An aspartate flanked by two binder arginines marked this site on the target, a DUF2190 domain-containing protein from Sphingomonadaceae. The binder was a nanobody. All structures and binding effects described here were predicted by computation, not measured in a laboratory.

Target sequence: MSIPTFIRSYEAAAAIAAFRVVRFSDTANSSKVAAGAAAGQPLIGTTGKVGASAAGVMVDVFRAGINPVQLGGSVSAGDWLTSDANGKAIATTTVGNHVIGRAEQPGVADDIIDYFAAPGVF

Starting nanobody: EVQLVESGGRLVRTGGSLRLSCAASGSTDSIYRMGWFRQAPGKEREVVALINRKKDDTWHADFVKGRFTISRDNAKNTVYLQMNSLKPEDTAVYYCAARDRDTYEDYWGQGTQVTVSS

Backbone model:
């Protein structure tokens, strides 16, 4: 039986910083996540203010709504966002990239901005 | 605990140039991003340009691209806005803002008036 949620806890496969893009770390195992590291990964949302300090720690992942994310480069409001190698959000217009949603405000690298969660493929 | 002081706003003619400065003082170690915003009478405040404090990363609004350039001098804790090809619609109070890494809140200056005459 499933319960509708916007936030779900997963086991971290490694340490994950706050406000980072998150992916399933093993596509055969829906209980485990890691920081995003590339635009082709199964990106599912973001961590909040509290990340995960080590492998095995449970981490909240924000799957829907308007949530903060740390940027890996400059973005404009409305840009579609994917993950860089460090789990930071970057703009993409590359067909086939996985996206977590759209920026709600402009920002520069390392800025924390809101985005609207709309996971999919560009 | 962070004070921002803008300067350089004045009256200029259409097509003219102007350079704004924003000096930051106080507990600035946690400031990671600074920027320029503007507000014309009866309009909402809008972002003009943003700059990362340490990385070479900037953002400029489309309505100023090619005309305005944000820059910084970290030794002076100062950011600048070089404004070229000024138009009457650039008339506004220009505010400097600095974002704190720890709270994710902005500090704001008092603003400097830029007026562009036709």

Numbering ran sequentially along each chain, without an antibody scheme. The aspartate was target Asp111, and its partners were binder Arg33 and Arg99. Each mutant was built on and compared with the reference, the best design so far, initially the starting nanobody.

The first mutant carried D57L in CDR2, where Asp57 had hydrogen-bonded to the backbone of target Ser74 and Ala109 and rested against Val108 and Ala109. The variant was predicted to bind far less tightly than the reference. It could not be placed reliably on the target, perhaps because leucine's side chain cannot form hydrogen bonds.

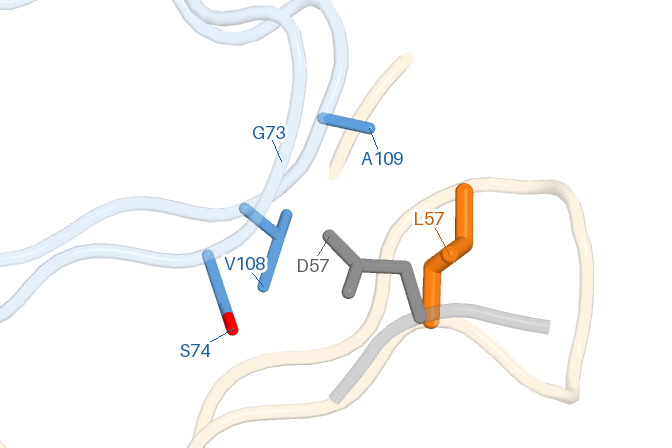
D57L on the reference pose, with the old side chain gray, the new one orange and target Gly73, Ser74, Val108 and Ala109 blue. Throughout, dashed lines are the polar contacts of just the one model drawn; a bond that most other predictions lack is treated as absent in the text.

D57M replaced the same aspartate, while R99H removed a CDR3 arginine paired with target Asp111. Incorporating both was expected to reduce affinity sharply. No dependable binding geometry emerged. Methionine is largely nonpolar and histidine mostly uncharged, so either could have cost a polar anchor.

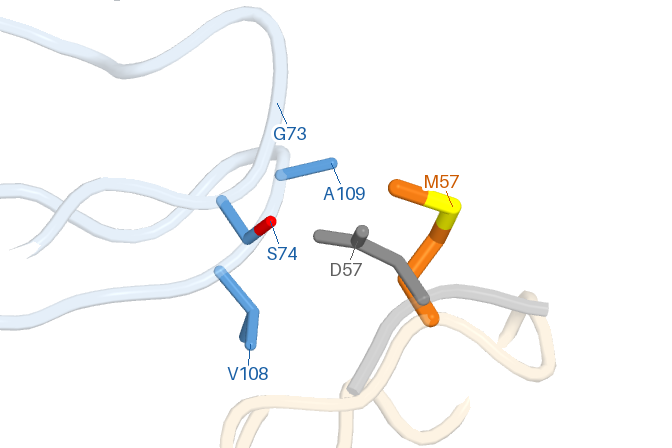
D57M on the reference pose, near target Ser74, Val108 and Ala109.

N52W and K55Q altered CDR2, where Asn52 had hydrogen-bonded to the backbone of target Ala109, and Lys55 had formed a salt bridge with target Asp110 near the like-charged Lys88. With both, the modelled binder held the target far less firmly. Its position was uncertain, leaving tryptophan's bulk and the lost charge as possible causes.

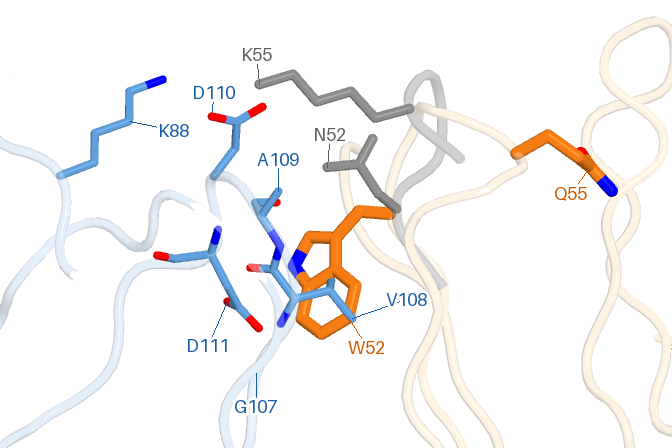
N52W and K55Q on the reference pose, near target Lys88, Ala109 and Asp110.

R33Y came with Y104W. Arg33 in CDR1 had touched target Val108 and paired with Asp111, while Tyr104 in CDR3 had leaned on target Phe19 and Ile112. The pair was evaluated for binding, and the computed call was strongly unfavorable. No clear complex emerged. Tyrosine could not preserve the salt bridge, although tryptophan may also have contributed.

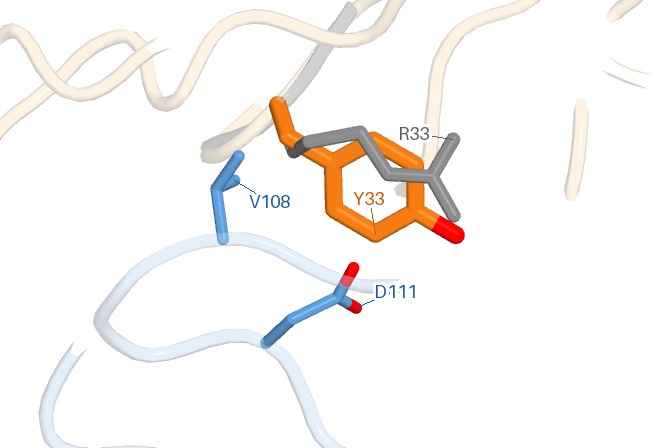
R33Y on the reference pose, beside target Val108 and Asp111.

K55Y, D57V and D102Y replaced the lysine paired with target Asp110, the aspartate bonded to the target backbone, and a CDR3 residue without a lasting contact. This variant was predicted to bind much less tightly. Its placement was unresolved, and removing both polar CDR2 side chains was a plausible cause.

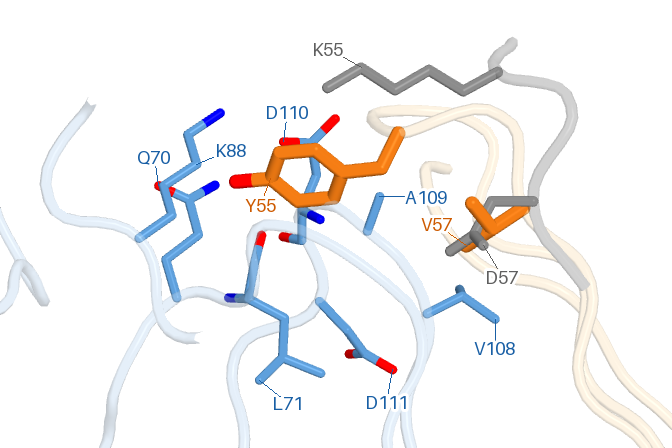
K55Y and D57V on the reference pose, near target Lys88, Val108, Ala109 and Asp110.

R99Q changed only the CDR3 partner of target Asp111. Incorporating it was expected to reduce affinity greatly. The nanobody had no convincing placement. Since glutamine is polar but neutral and shorter, the result suggested a need for arginine's charge or reach.

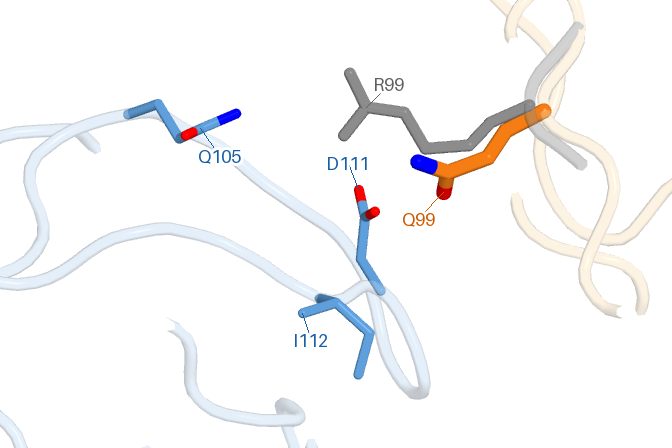
R99Q on the reference pose, near target Gln105, Asp111 and Ile112.

D57A removed the carboxylate that had bonded to target Ser74 and Ala109. With it, the modelled binder held the target less firmly. Ala57 only grazed target Val108 and Ala109, suggesting that small size could not make up for missing hydrogen bonds.

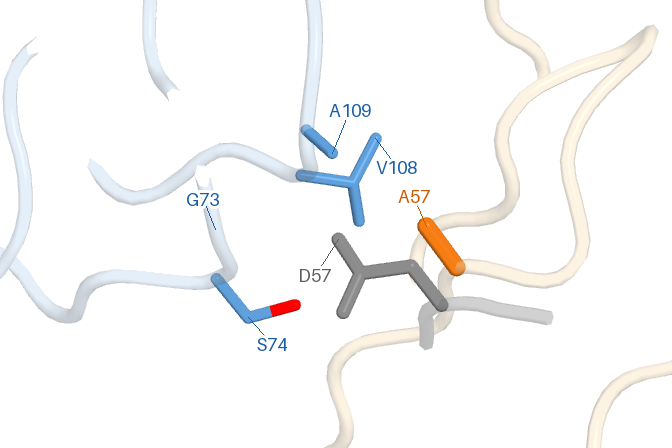
D57A beside target Gly73, Ser74, Val108 and Ala109.

Y104R replaced the CDR3 ring lying against target Phe19 and Ile112. Its predicted effect on binding was favorable, and this mutant became the reference. Arg104 kept the contact with Ile112. Its long side chain may have preserved packing while bringing positive charge toward an acidic target strand.

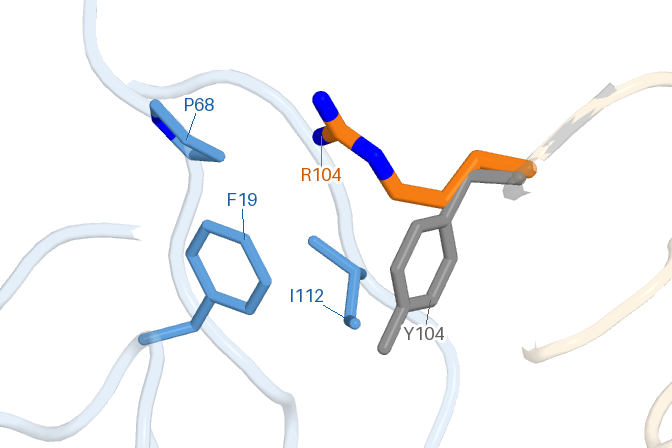
Y104R with target Phe19, Pro68 and Ile112.

D57M was then tried alone. In this reference, Asp57 had both its backbone hydrogen bonds and touched target Ser74, Val108 and Ala109. The variant was predicted to bind less tightly. Met57 touched those residues and Gly73 but made no hydrogen bonds, and binder Arg99 lost its salt bridge. Wider packing apparently did not compensate.

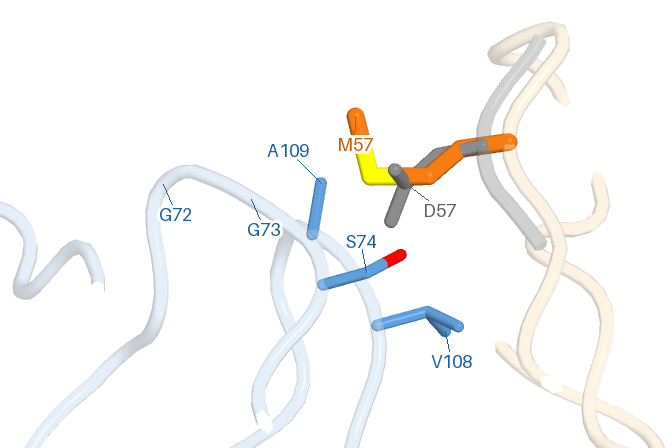
D57M among target Gly73, Ser74, Val108 and Ala109.

Y32P, D57S and T58V came together. Tyr32 in CDR1 had brushed target Asp110, Asp57 had bonded to the target backbone, and Thr58 had grazed target Ser74 and Val108. Incorporating all three was expected to boost affinity, and they were carried forward.

Pro32 rested on target Asp110, Ser57 hydrogen-bonded to target Ser74 and the Ala109 backbone, and the backbone of Val58 bonded to Ser74. Binder Asn52 gained a hydrogen bond to Asp110, while Arg99 lost its salt bridge and Arg104 left target Ile112. A short hydroxyl side chain plausibly suited these target loops, but serine's share was not isolated.

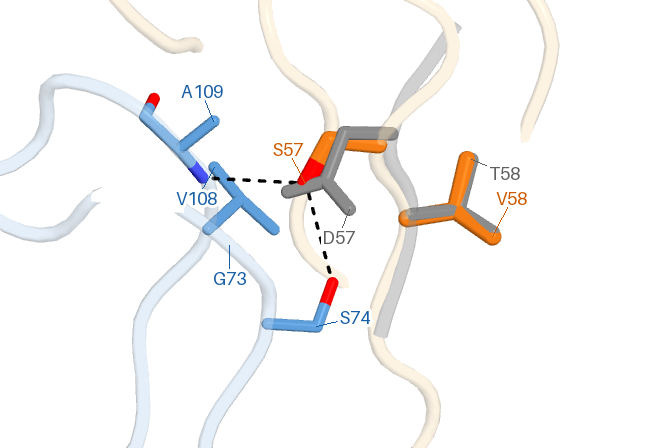
D57S and T58V beside target Ser74, Val108 and Ala109.

S57T and W59Y altered that serine and a CDR2 tryptophan, which had covered target Pro106 and hydrogen-bonded to Ser76 and the Val75 backbone. With both, the modelled binder held the target much less firmly. Thr57 kept the bond to Ala109 but lost Ser74, and Tyr59 touched Ser76 and Pro106 without hydrogen bonds. These losses probably outweighed gains elsewhere, including binder Arg99's restored salt bridge.

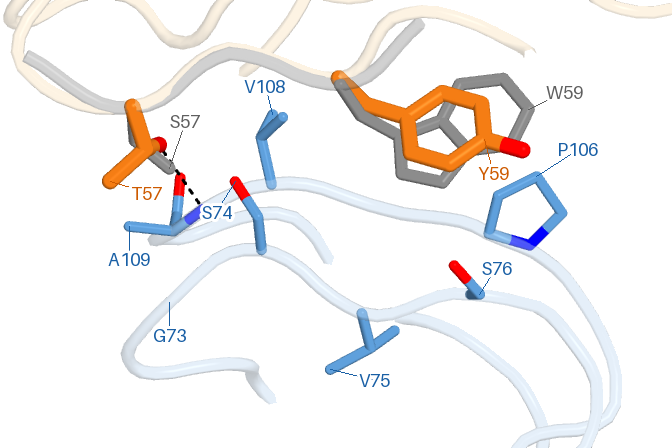
W59Y and S57T with target Ser74, Val75, Ser76, Pro106 and Ala109.

R33L, R101K and R104Q replaced three arginines. Arg33 had paired with target Asp111, Arg101 had touched target Ile112, and Arg104 by now lay on target Pro68 and paired with Asp114. The computed verdict on binding was strongly unfavorable. The nanobody sat differently, with Leu33 on target Phe6, Gly65 and Ile66, Lys101 paired with Asp114, and Gln104 on target Phe62. Losing two positive charges may have undone the original orientation.

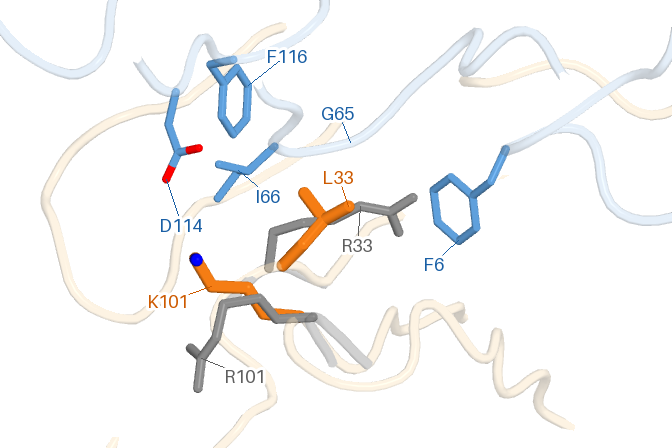
R33L and R101K near target Phe6, Ile66 and Asp114, with the old binder laid onto the new pose.

P32R and W59L replaced the proline on target Asp110 and the tryptophan spanning target Val75, Ser76 and Pro106. The variant was predicted to bind less tightly. Arg32 found no stable partner, Leu59 kept only Pro106, and target Asp111 traded its salt bridge with Arg33 for one with Arg99. The loss of tryptophan's hydrogen bonds was again a likely contributor.

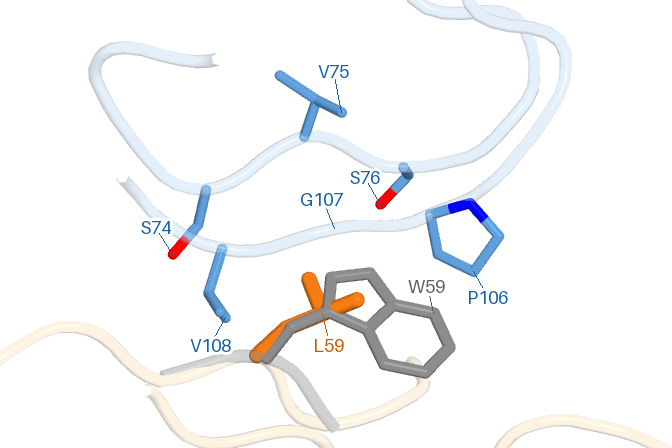
W59L beside target Val75, Ser76 and Pro106.

T103G and E105D changed CDR3 residues that had made no persistent target contact. Incorporating them was expected to raise affinity, and the mutant became the reference. Gly103 only skimmed target Asp111 and Ile112, and Asp105 remained without a partner, so direct contacts did not explain the gain. Elsewhere, binder Val47 met target Pro106, and Asn52 and Ser57 met target Val108. Binder Pro32 and Asn52 lost contacts with Asp110, while Lys55 no longer sat near target Lys88. A more flexible loop may have let the interface resettle.

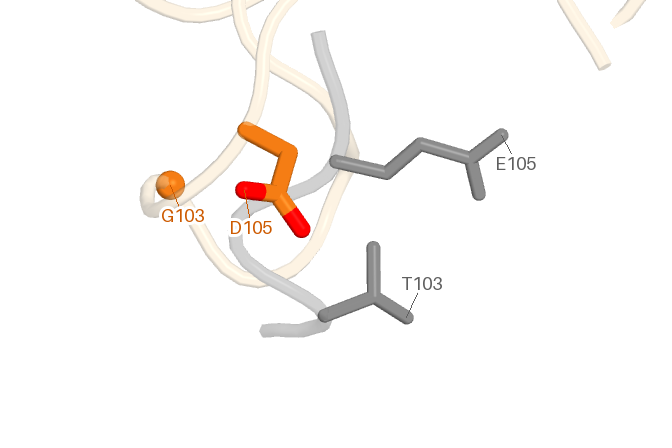
T103G and E105D, with the old binder laid onto the new pose and no target residue near enough to draw.

L50M and V58L lengthened CDR2 side chains. Leu50 had nestled against target Pro106, Gly107 and Val108, whereas Val58 by now only brushed target Ser74 and Val108. With both, the modelled binder held the target far less firmly. No trustworthy placement was found. Both substitutions were hydrophobic, so shape was the likelier problem.

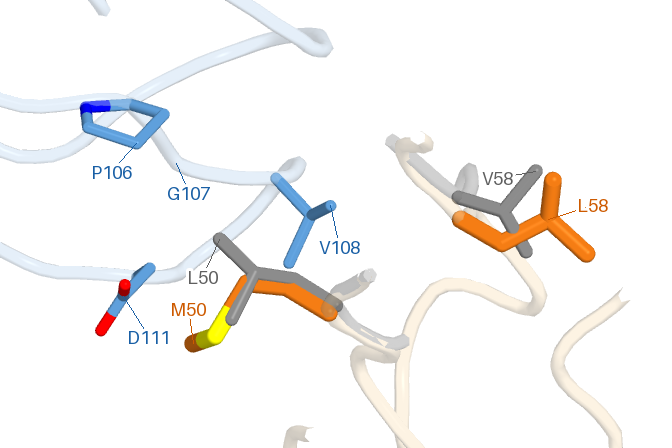
L50M and V58L on the reference pose, near target Pro106, Gly107 and Val108.

G103N added a side chain to the glycine that had skimmed target Asp111 and Ile112. Its effect on binding was evaluated, and the prediction was unfavorable. Asn103 made no lasting contact, and binder Val47 lost target Pro106. That packing had also been absent with threonine, suggesting that glycine helped the nanobody seat itself.

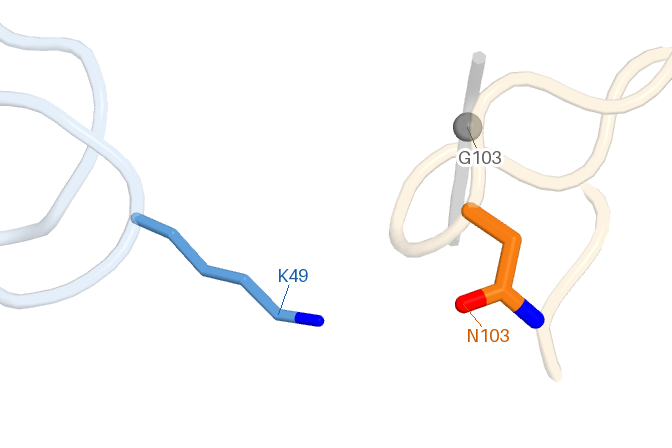
G103N near target Lys49, with the old binder laid onto the new pose.

The best design overall carried Y32P, D57S, T58V, T103G, Y104R and E105D. It was predicted to bind far better than the starting nanobody, and its interface was modelled with confidence.

Final nanobody: EVQLVESGGRLVRTGGSLRLSCAASGSTDSIPRMGWFRQAPGKEREVVALINRKKDSVWHADFVKGRFTISRDNAKNTVYLQMNSLKPEDTAVYYCAARDRDGRDDYWGQGTQVTVSS

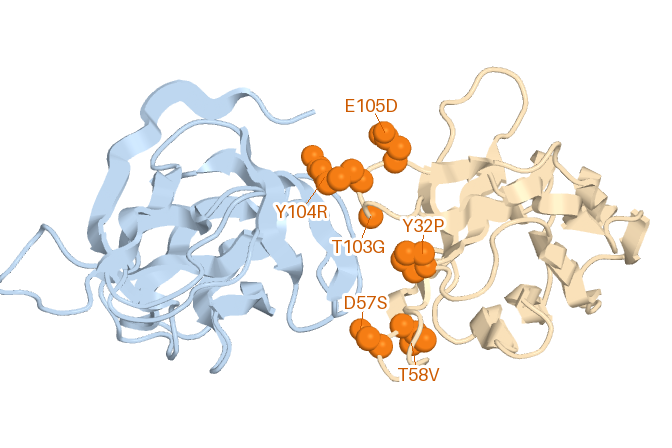
The final complex, with the target pale blue, the binder pale orange and side chains that differ from the start as orange spheres.

The predictions favored positive charge along the target's acidic strand. In the final model, binder Arg33 and Arg99 both paired with target Asp111, Arg99 also bonded to the Ile112 backbone, and Arg104 lay on Ile112 while pairing with Asp114. On the target loop from Pro106 to Val108, they favored close hydrophobic packing from framework Val47 and CDR2 Leu50 and Trp59, with the tryptophan also hydrogen-bonding to target Val75 and Ser76. Compact polar residues, binder Asn52 and Ser57, suited the target backbone at Ala109, and glycine was preferred at binder position 103.

The predictions disfavored nonpolar side chains at binder position 57 and the loss of Arg99. Less certainly, because those substitutions came in combination, they also argued against replacing Arg33 or Trp59 and against longer or bulkier residues at positions 50 and 52.